The target is a pentatricopeptide repeat-containing protein from Pentapetalae.

Target sequence: MGYVERLWNEMSFKGIEPINSTYSTLIDVYSKGGMKQQALCWLGKMNKKEMEPDEVTMGIVVQLYKKVGEFQKANEFFKKWSFNGSLRYDGSQTSSAVGSDSHLSSYTYNTLIETYGKAGQVREASDTFELMLREGIVPTTVNFNTMIDICGNHGRLNQVASLMKKMEEIKCFPNTRTYNILISLHVKYDDIKMAADYFAKMKEASLEPDPVSYHTLLYAYSIRQMDSESEDFIHEMLQNTTIG

Starting binder sequence: DDDDDDDDDDDDEYREKYKKYIKRMAKILKRMLKIVSKSGSGSSSSAISLVSQFLRFYLRFRSNPDAFIRWLRRL

Modelled complex:
Amino acid sequence: MGYVERLWNEMSFKGIEPINSTYSTLIDVYSKGGMKQQALCWLGKMNKKEMEPDEVTMGIVVQLYKKVGEFQKANEFFKKWSFNGSLRYDGSQTSSAVGSDSHLSSYTYNTLIETYGKAGQVREASDTFELMLREGIVPTTVNFNTMIDICGNHGRLNQVASLMKKMEEIKCFPNTRTYNILISLHVKYDDIKMAADYFAKMKEASLEPDPVSYHTLLYAYSIRQMDSESEDFIHEMLQNTTIG
Amino acid sequence: DDDDDDDDDDDDEYREKYKKYIKRMAKILKRMLKIVSKSGSGSSSSAISLVSQFLRFYLRFRSNPDAFIRWLRRL
Repeated sequence: MGYVERLWNEMSFKGIEPINSTYSTLIDVYSKGGMKQQALCWLGKMNKKEMEPDEVTMGIVVQLYKKVGEFQKANEFFKKWSFNGSLRYDGSQTSSAVGSDSHLSSYTYNTLIETYGKAGQVREASDTFELMLREGIVPTTVNFNTMIDICGNHGRLNQVASLMKKMEEIKCFPNTRTYNILISLHVKYDDIKMAADYFAKMKEASLEPDPVSYHTLLYAYSIRQMDSESEDFIHEMLQNTTIG
Repeated sequence: DDDDDDDDDDDDEYREKYKKYIKRMAKILKRMLKIVSKSGSGSSSSAISLVSQFLRFYLRFRSNPDAFIRWLRRL
């Protein structure tokens, strides 16, 4: 930490202007070191200079705001720079920071979507996902899982169905985590039949259920006194079929 | 109506769900152990691992009802 401050003072003394990587490195180091107030101080300095963030800086700043619980500030920071076109690809434009990509990655979009979801801002999460699609960034299974979890936990089951249909359309295949989210969601909303249907679909896709999947569905059967289904399910999970 | 009363008293709702969990999951664990003890197959190590994970869930929630409530809220 003292080394970082000395480096900064030396650059300023020599008249060298900090760039995106300078701010993002300082913010990241202080944030990971647990010195959140110092990280916010450096973010404030970056903001006063109206410095256009690159993708790395955007991710670090949004993660810092997420760590300190300032979800609205994360939203405002993202909107200021992404909707004003600074992070959008515009061909040969040179306004981007040195070494930055003009498009955000699916990873950075996921961080933003998660941040909106934790703030309860489901519409903003959805808008960010749609922006990702409009920018030509192909969503990964992780992006879909994040959106399905957010929408489902806020009771938006029609949106969950639309996301699942979109996954199929673009040939983005559900994984075990996708099905675990869907199973847990439908248990939460007392749709045990649909939770069981998703478990069956996971097996049909040759995905191996994990202990969380089994525990969640057995809990649901137990609470609803579905003893026949529970017994069949226990036998299935413990007594594998004998064919090779 | 009874469902509305349960919704208006979250502590009672979670307490009732917890009681059902402890009672019914103990029955399920006993059933799992019977099935595994009768199996001498090569799948016994993976089946034993699953039963051990269920036992770990059960014991954690039995000793710590707040952990069960946190798990249930994250469903």

Both the structures and the effects on binding described here are computed, not measured: a structure prediction model proposes each complex, and each verdict rests on how that model rates the interface.

## Step 1: Leu72→Met

The starting design is the first incumbent, the best design so far. What happens if Leu72, in the binder's third helix, becomes Met, which is also greasy but longer and more flexible?

Predicted binding is reduced. In the incumbent, Leu72 rests against the target's Tyr219; with Met, the model no longer settles on a trustworthy placement of the binder. Perhaps the floppier chain covers the tyrosine ring less steadily than compact Leu. The starting design remains the incumbent.

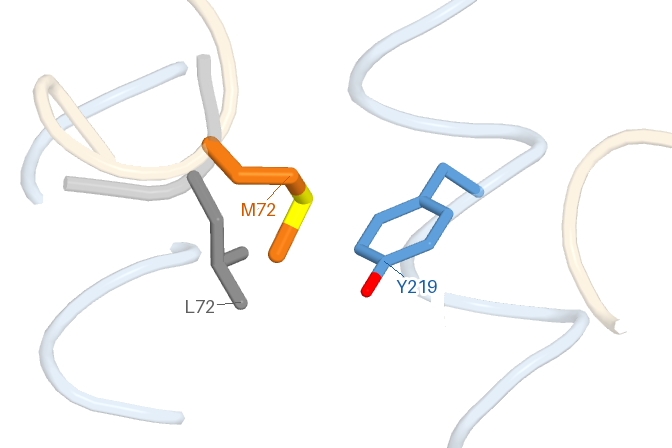
Close-up of Leu72→Met beside the target's Tyr219, with the old side chain gray, the new one orange and the target blue. In every panel, a dashed line is a polar contact in that particular model; the text counts only contacts that most of the models share.

## Step 2: Tyr21→Gly/Arg31→Lys

Two substitutions now fall together in the first helix. Gly removes the side chain of Tyr21 entirely, while Lys keeps the positive charge of Arg31 on a different head group. Does the interface tolerate the pair?

The predicted effect is strongly negative. Tyr21 had been hydrogen-bonding to the target's His215 and lying against both His215 and Tyr219. Arg31 had paired its charge with the target's Glu231 and hydrogen-bonded to His235. No dependable pose survives the change. Losing the whole Tyr side chain is a likely cause, but the two substitutions are not separated, so neither can be blamed alone. The incumbent stays.

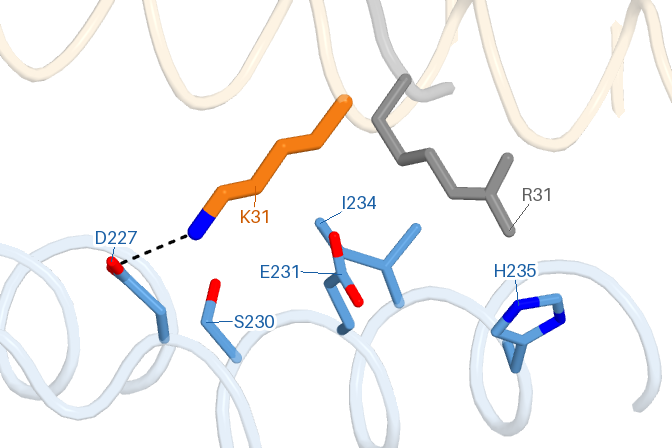
Close-up of Arg31→Lys, with the target's Asp227, Ser230, Glu231, Ile234 and His235.

## Step 3: Ile35→Gln

Ile35 lies one helical turn beyond Arg31 in the first helix. Could Gln, which is polar and somewhat longer, take its place?

This substitution is predicted to weaken binding by a large margin. Ile35 contacts the target's His235 and Leu238, and the model finds no convincing arrangement once Gln is there. A plausible reason is polarity: Gln's amide wants hydrogen-bonding partners, which Leu238's side chain cannot offer. Ile35 is retained.

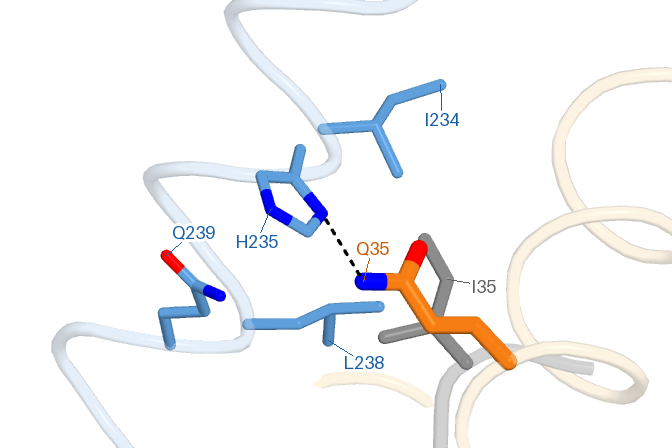
Close-up of Ile35→Gln, with the target's Ile234, His235, Leu238 and Gln239.

## Step 4: Arg31→His/Ile35→Asn

What if the same two neighbouring positions change at once, with His replacing the charged Arg31 and the short, polar Asn replacing Ile35?

Predicted binding is again much reduced. The incumbent's Arg31 holds a salt bridge to the target's Glu231 and a hydrogen bond to His235, while Ile35 covers His235 and Leu238. The variant gives no reliable pose. His is shorter than Arg and usually carries little charge, and Asn is polar where Ile is greasy, so either change could hurt; the pair does not say which matters more. Neither is carried forward.

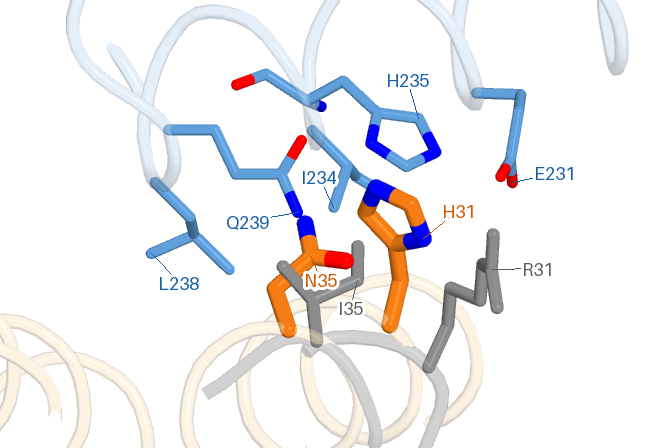
Close-up of Arg31→His/Ile35→Asn, laid onto the earlier design's pose, with the target's Glu231, Ile234, His235, Leu238 and Gln239.

## Step 5: Phe54→Trp

Phe54 sits in the binder's second helix. Would the larger aromatic ring system of Trp serve as well or better there?

It would not, according to the model: the predicted effect is strongly negative. Phe54 already touches four target residues, Tyr214, His215, Leu218 and Met237, and the Trp version has no confidently placed interface. With the site so well occupied, the extra bulk of Trp may simply not fit. Phe54 remains in the incumbent.

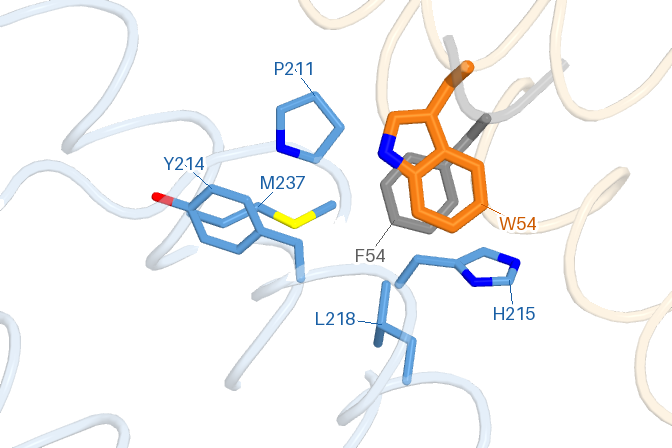
Close-up of Phe54→Trp, with the target's Pro211, Tyr214, His215, Leu218 and Met237.

## Step 6: Gln53→Lys

Next door in the second helix, can neutral Gln53 give way to a positively charged Lys?

Predicted binding is reduced, though less drastically than in the previous step. Gln53 leans on the target's Pro211, and the model loses confidence in the pose when Lys replaces it. Proline's side chain offers nothing to pair with a positive charge, which may make Lys the poorer neighbour. The incumbent keeps Gln53.

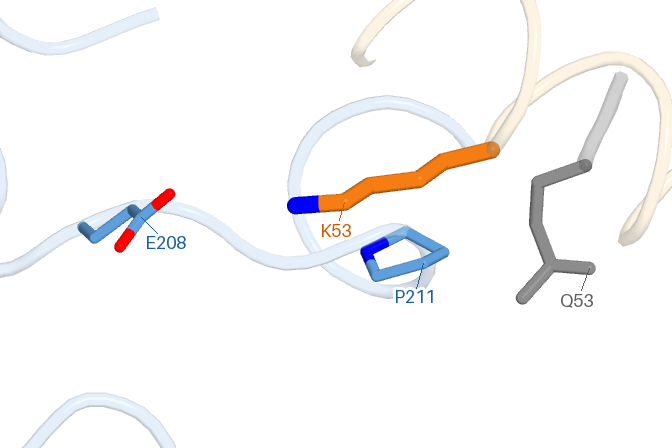
Close-up of Gln53→Lys, with the target's Glu208 and Pro211.

## Step 7: Phe54→Gly/Arg73→Ile

Now position 54 goes the other way, losing its side chain altogether, while Arg73 in the third helix becomes greasy Ile. How does the binder fare?

The pair is predicted to weaken binding severely. Phe54's contacts with the target's Tyr214, His215, Leu218 and Met237 have no side chain left to make them, whereas Arg73 only grazes the target's Lys188. The model cannot place the variant with assurance. The emptied position looks the likelier culprit, but that is an inference, since the two changes arrive together. The incumbent is unchanged.

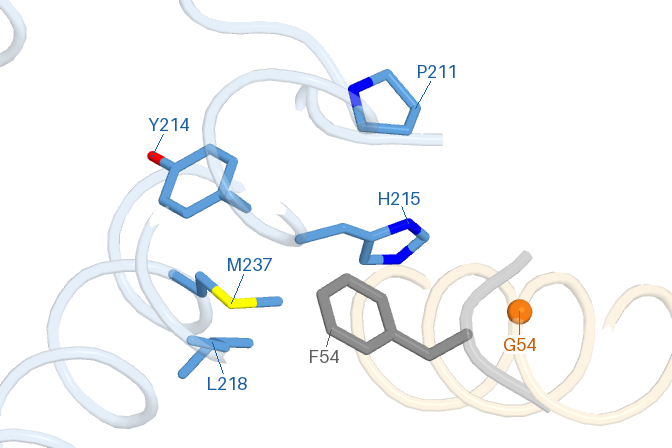
Close-up of Phe54→Gly, with the target's Pro211, Tyr214, His215, Leu218 and Met237.

## Step 8: Trp71→Phe

Trp71 is in the third helix. Is any aromatic ring enough here, so that the smaller Phe can stand in?

Apparently not, as predicted binding is greatly reduced. Trp71 spreads over the target's His215 and Tyr219, and the Phe variant yields no pose the model trusts. Phe keeps the aromatic character but offers less surface, so size may be what counts. Trp71 stays.

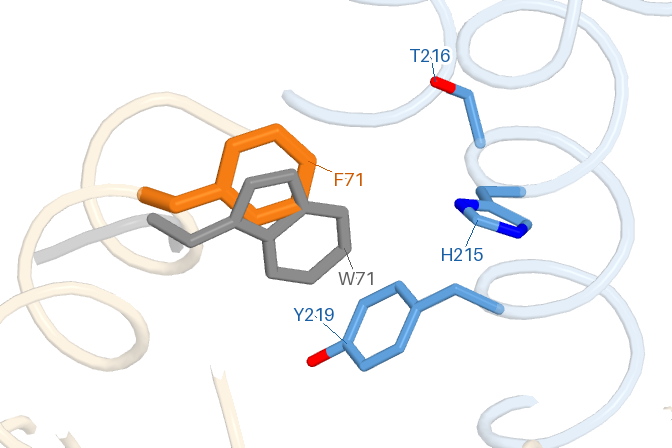
Close-up of Trp71→Phe, with the target's His215, Thr216 and Tyr219.

## Step 9: Arg24→Lys

Back in the first helix, Arg24 becomes Lys, preserving the positive charge. Does that preserve binding too?

The predicted effect is negative. Arg24 lies against the target's Ser222 and Gln225, both uncharged, and the swap leaves the model without a firm pose. Since the charge is the same in both versions, charge alone does not seem to be what this position supplies. The incumbent keeps Arg24.

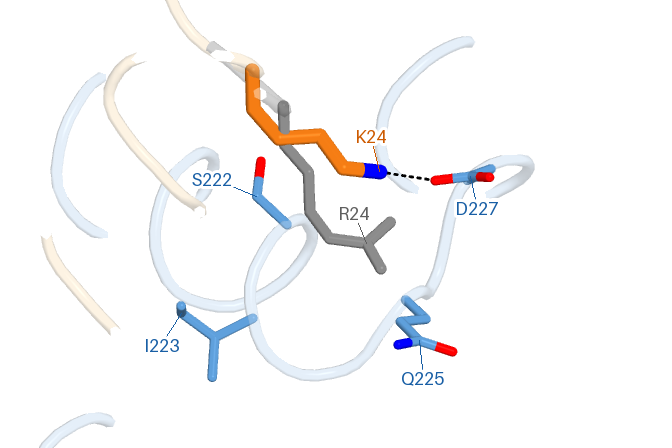
Close-up of Arg24→Lys, with the target's Ser222, Ile223, Gln225 and Asp227.

## Step 10: Phe61→Asp

Phe61 lies toward the end of the second helix. What does it cost, or gain, to trade this greasy ring for a small, negatively charged Asp?

This substitution is predicted to weaken binding by a large margin. Phe61 has only a marginal contact with the target's His215, so the lost contact by itself does not explain so large a drop. A charge upsetting greasy surroundings is one possibility, but the contacts do not show it. Phe61 is kept.

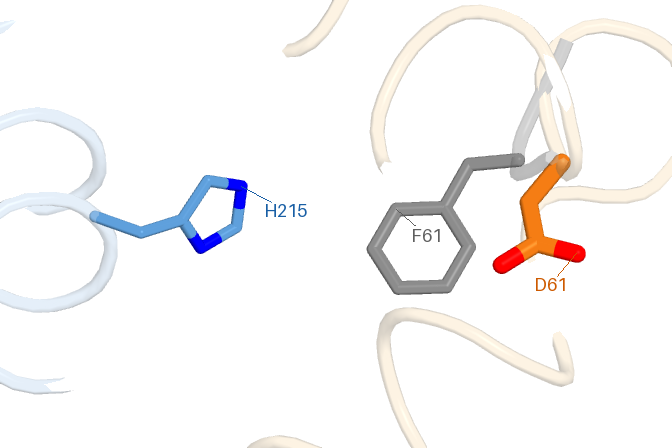
Close-up of Phe61→Asp, laid onto the earlier design's pose, with the target's His215.

## Step 11: Met32→Phe/Ala47→Arg

Here a flexible Met in the first helix becomes a rigid ring, and a tiny Ala in the second helix becomes a long, charged Arg. Do these two substitutions help?

Predicted binding drops sharply. In the incumbent, Met32 covers the target's Met237 and Leu238, and Ala47 makes only slight contact with Leu238. With both changed, the model offers no secure pose. Added bulk near Leu238, or the new charge, could be responsible, but nothing here separates the two. Both substitutions are set aside.

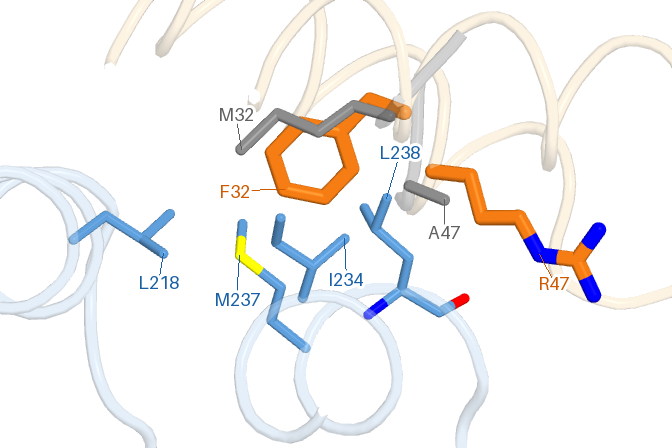
Close-up of Met32→Phe/Ala47→Arg, laid onto the earlier design's pose, with the target's Leu218, Ile234, Met237 and Leu238.

## Step 12: Arg24→Asn/Ile28→Phe

Two positions one turn apart in the first helix change together: Arg24 to the shorter, uncharged Asn, and Ile28 to the larger, aromatic Phe. What does the combination do?

Predicted binding is improved. Asn24 gives up Arg's contact with the target's Gln225, but its side chain hydrogen-bonds to the backbone of the target's Ser222. Phe28 keeps Ile's contacts with Leu218 and Ile234 and adds Ser222 and Ser230. Elsewhere, the binder's Lys17 now reaches the target's Ile223, and Met32 reaches Ile234. Phe's larger surface probably helps, though the credit belongs to the pair. Both substitutions are carried forward in a new incumbent.

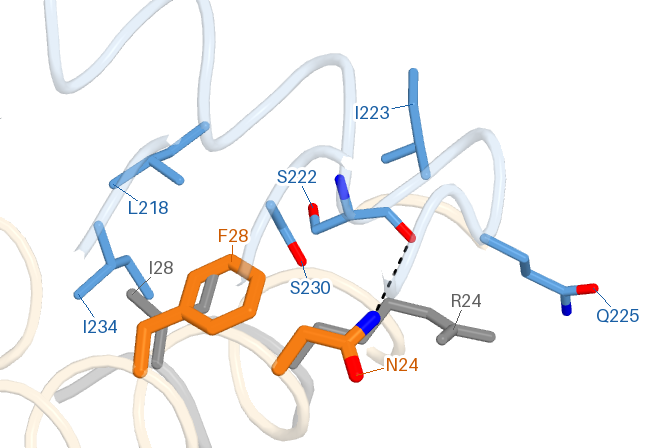
Close-up of Arg24→Asn/Ile28→Phe, with the target's Leu218, Ser222, Ile223, Gln225, Ser230 and Ile234.

## Step 13: Ser46→Met

Ser46 is near the start of the second helix. What follows when this small polar residue becomes a long, greasy Met?

The predicted effect is positive. Curiously, Ser46 had touched the target's Thr241, while Met46 holds no steady contact with the target at all. The one recorded gain is elsewhere, where the binder's Met32 now also meets the target's Leu218. The contacts therefore do not really explain the improvement. Met46 joins the incumbent.

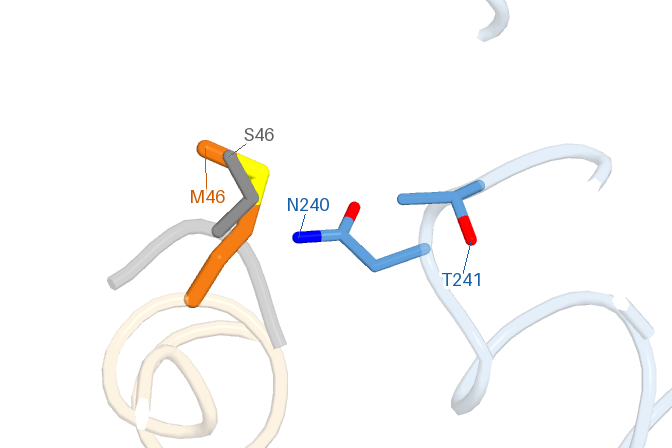
Close-up of Ser46→Met, with the target's Asn240 and Thr241.

## Step 14: Phe28→Asp

Phe28 arrived two steps ago. Can the position also accept a short side chain with a negative charge?

Predicted binding is much reduced. The incumbent's Phe28 touches the target's Leu218, Tyr221, Ser222, Ser230 and Ile234, and with Asp the model reaches no confident arrangement. Asp is too small to cover that area, and its charge is poorly matched to Leu218 and Ile234, which probably accounts for the loss. Phe28 stays.

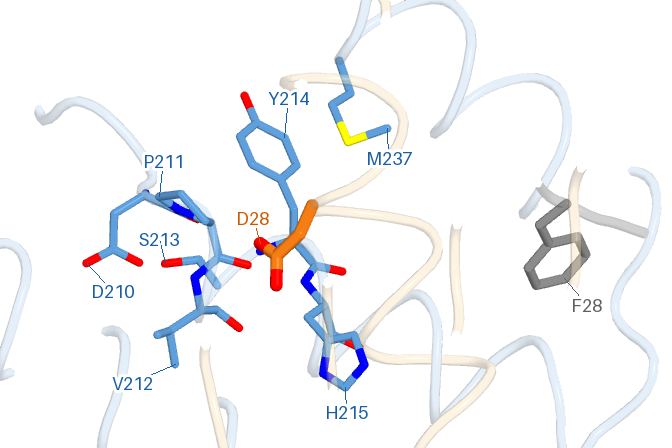
Close-up of Phe28→Asp, laid onto the earlier design's pose, with the target's Asp210, Pro211, Val212, Ser213, Tyr214, His215 and Met237.

## Step 15: Leu75→Tyr

Leu75 is the binder's last residue, in a loop after the third helix. Does a chain end leave room for the bulkier Tyr?

The model says no: Tyr is predicted to weaken binding strongly. Leu75 sits against the target's Ser184 and Tyr219, and the variant has no dependable pose in which to keep those contacts. Tyr's greater size and its polar hydroxyl may both suit the spot less well than compact Leu. The incumbent holds.

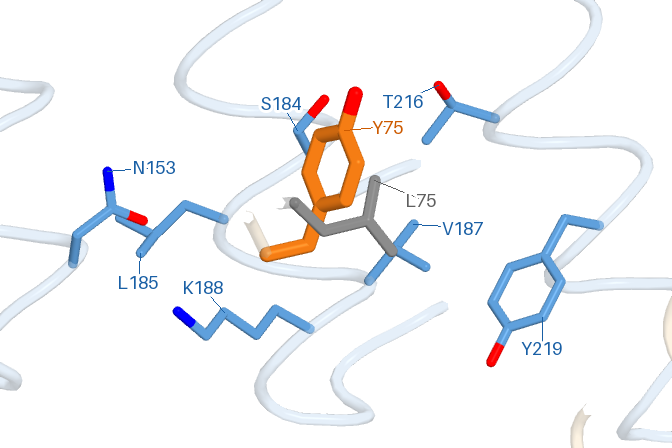
Close-up of Leu75→Tyr, laid onto the earlier design's pose, with the target's Asn153, Ser184, Leu185, Val187, Lys188, Thr216 and Tyr219.

## Step 16: Trp71→Gly

Position 71 in the third helix returns, this time with Gly and so no side chain. How much does the interface depend on it?

A great deal, it seems, because the predicted effect is strongly negative. The contacts of Trp71 with the target's His215 and Tyr219 go, and no trustworthy pose replaces them. Together with the Phe result, this suggests that the broad surface of Trp matters here. Trp71 is retained.

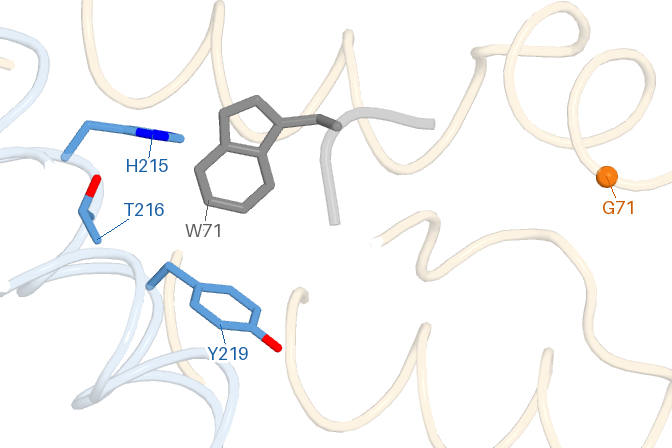
Close-up of Trp71→Gly, laid onto the earlier design's pose, with the target's His215, Thr216 and Tyr219.

## Step 17: Arg31→His/Met46→Leu

Arg31 in the first helix becomes His once more, now alongside a switch from Met46 to the similarly greasy Leu in the second. Does the newer incumbent absorb the pair?

Predicted binding is greatly reduced. Arg31 forms a salt bridge with the target's Glu231, whereas Met46 has no lasting target contact to lose. The model no longer finds a firm pose. Weakening the charge pairing is a reasonable suspect, but the substitutions come together and the case stays open. Neither is adopted.

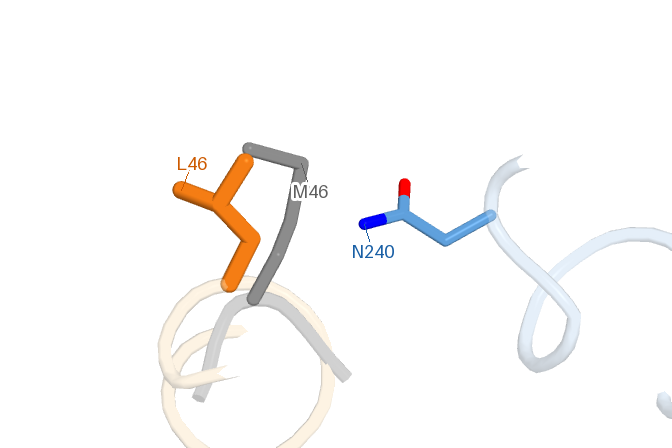
Close-up of Met46→Leu, laid onto the earlier design's pose, with the target's Asn240.

## Step 18: Phe54→Leu

Position 54 in the second helix has been tried with Trp and with Gly. What about Leu, which is greasy like Phe but smaller and not aromatic?

Leu is predicted to strengthen binding by a large margin. It keeps contact with the target's Tyr214, His215 and Leu218 and gives up only Met237. Meanwhile the binder's Phe57 gains the target's Pro211, and Phe61 now rests properly on His215. One reading is that a smaller greasy residue lets its neighbours settle closer, whereas Trp is too large and Gly fills nothing. Leu54 enters the incumbent.

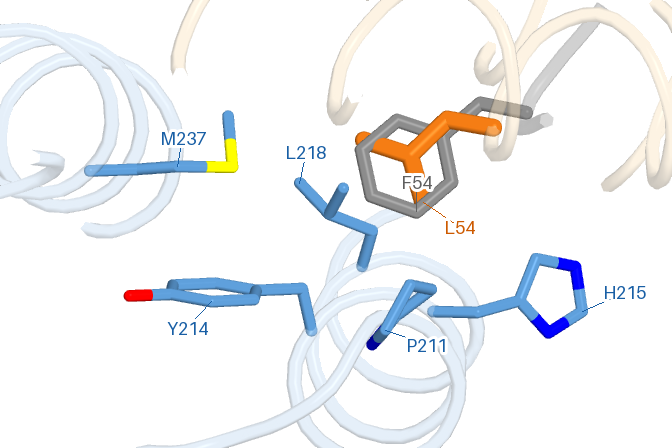
Close-up of Phe54→Leu, with the target's Pro211, Tyr214, His215, Leu218 and Met237.

## The final design

The best design overall is this last incumbent, which carries Arg24→Asn, Ile28→Phe, Ser46→Met and Phe54→Leu. Its predicted binding is far better than that of the starting design.

Final binder sequence: DDDDDDDDDDDDEYREKYKKYIKNMAKFLKRMLKIVSKSGSGSSSMAISLVSQLLRFYLRFRSNPDAFIRWLRRL

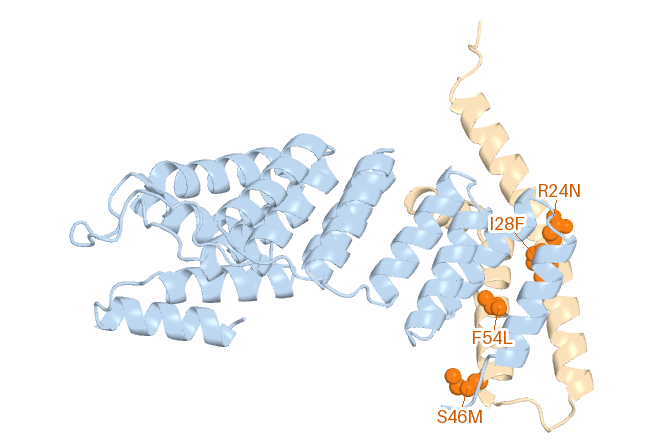
The whole final complex, with the target pale blue, the binder pale orange and the side chains that differ from the start shown as orange spheres.

## What this target wants from a binder

The predictions favor a largely greasy surface with a few well-placed polar contacts. Along the first helix, they favor a large aromatic residue at position 28, over the target's Leu218 and Ile234, though Phe was tried there only together with Asn24; a negative charge at 28 is to be avoided. Position 35 calls for a greasy residue such as Ile against His235 and Leu238; Gln is predicted to fail there on its own. Arg31, facing Glu231, looks worth keeping, although every replacement tried came with a second change. At position 24, Asn can hydrogen-bond to the backbone of Ser222, but its predicted benefit was seen only together with Phe28, while Lys alone is predicted to do worse than Arg.

On the second helix, the predictions favor a mid-sized greasy side chain at position 54: Leu ranks above Phe, Trp appears to be too much, and Gly fared badly in a pair. Position 53 prefers neutral Gln to Lys beside Pro211, and position 61 should stay greasy rather than turn acidic. Met46 is predicted to help, for reasons the contacts leave unclear.

The third helix and the tail gather around Tyr219. Here the predictions favor Trp at position 71, where even Phe falls short, and Leu at positions 72 and 75, where Met and Tyr respectively do worse. Across the interface, the predictions advise against setting charge on greasy target residues, against emptying contact positions, and against assuming that a bigger side chain will always improve predicted binding.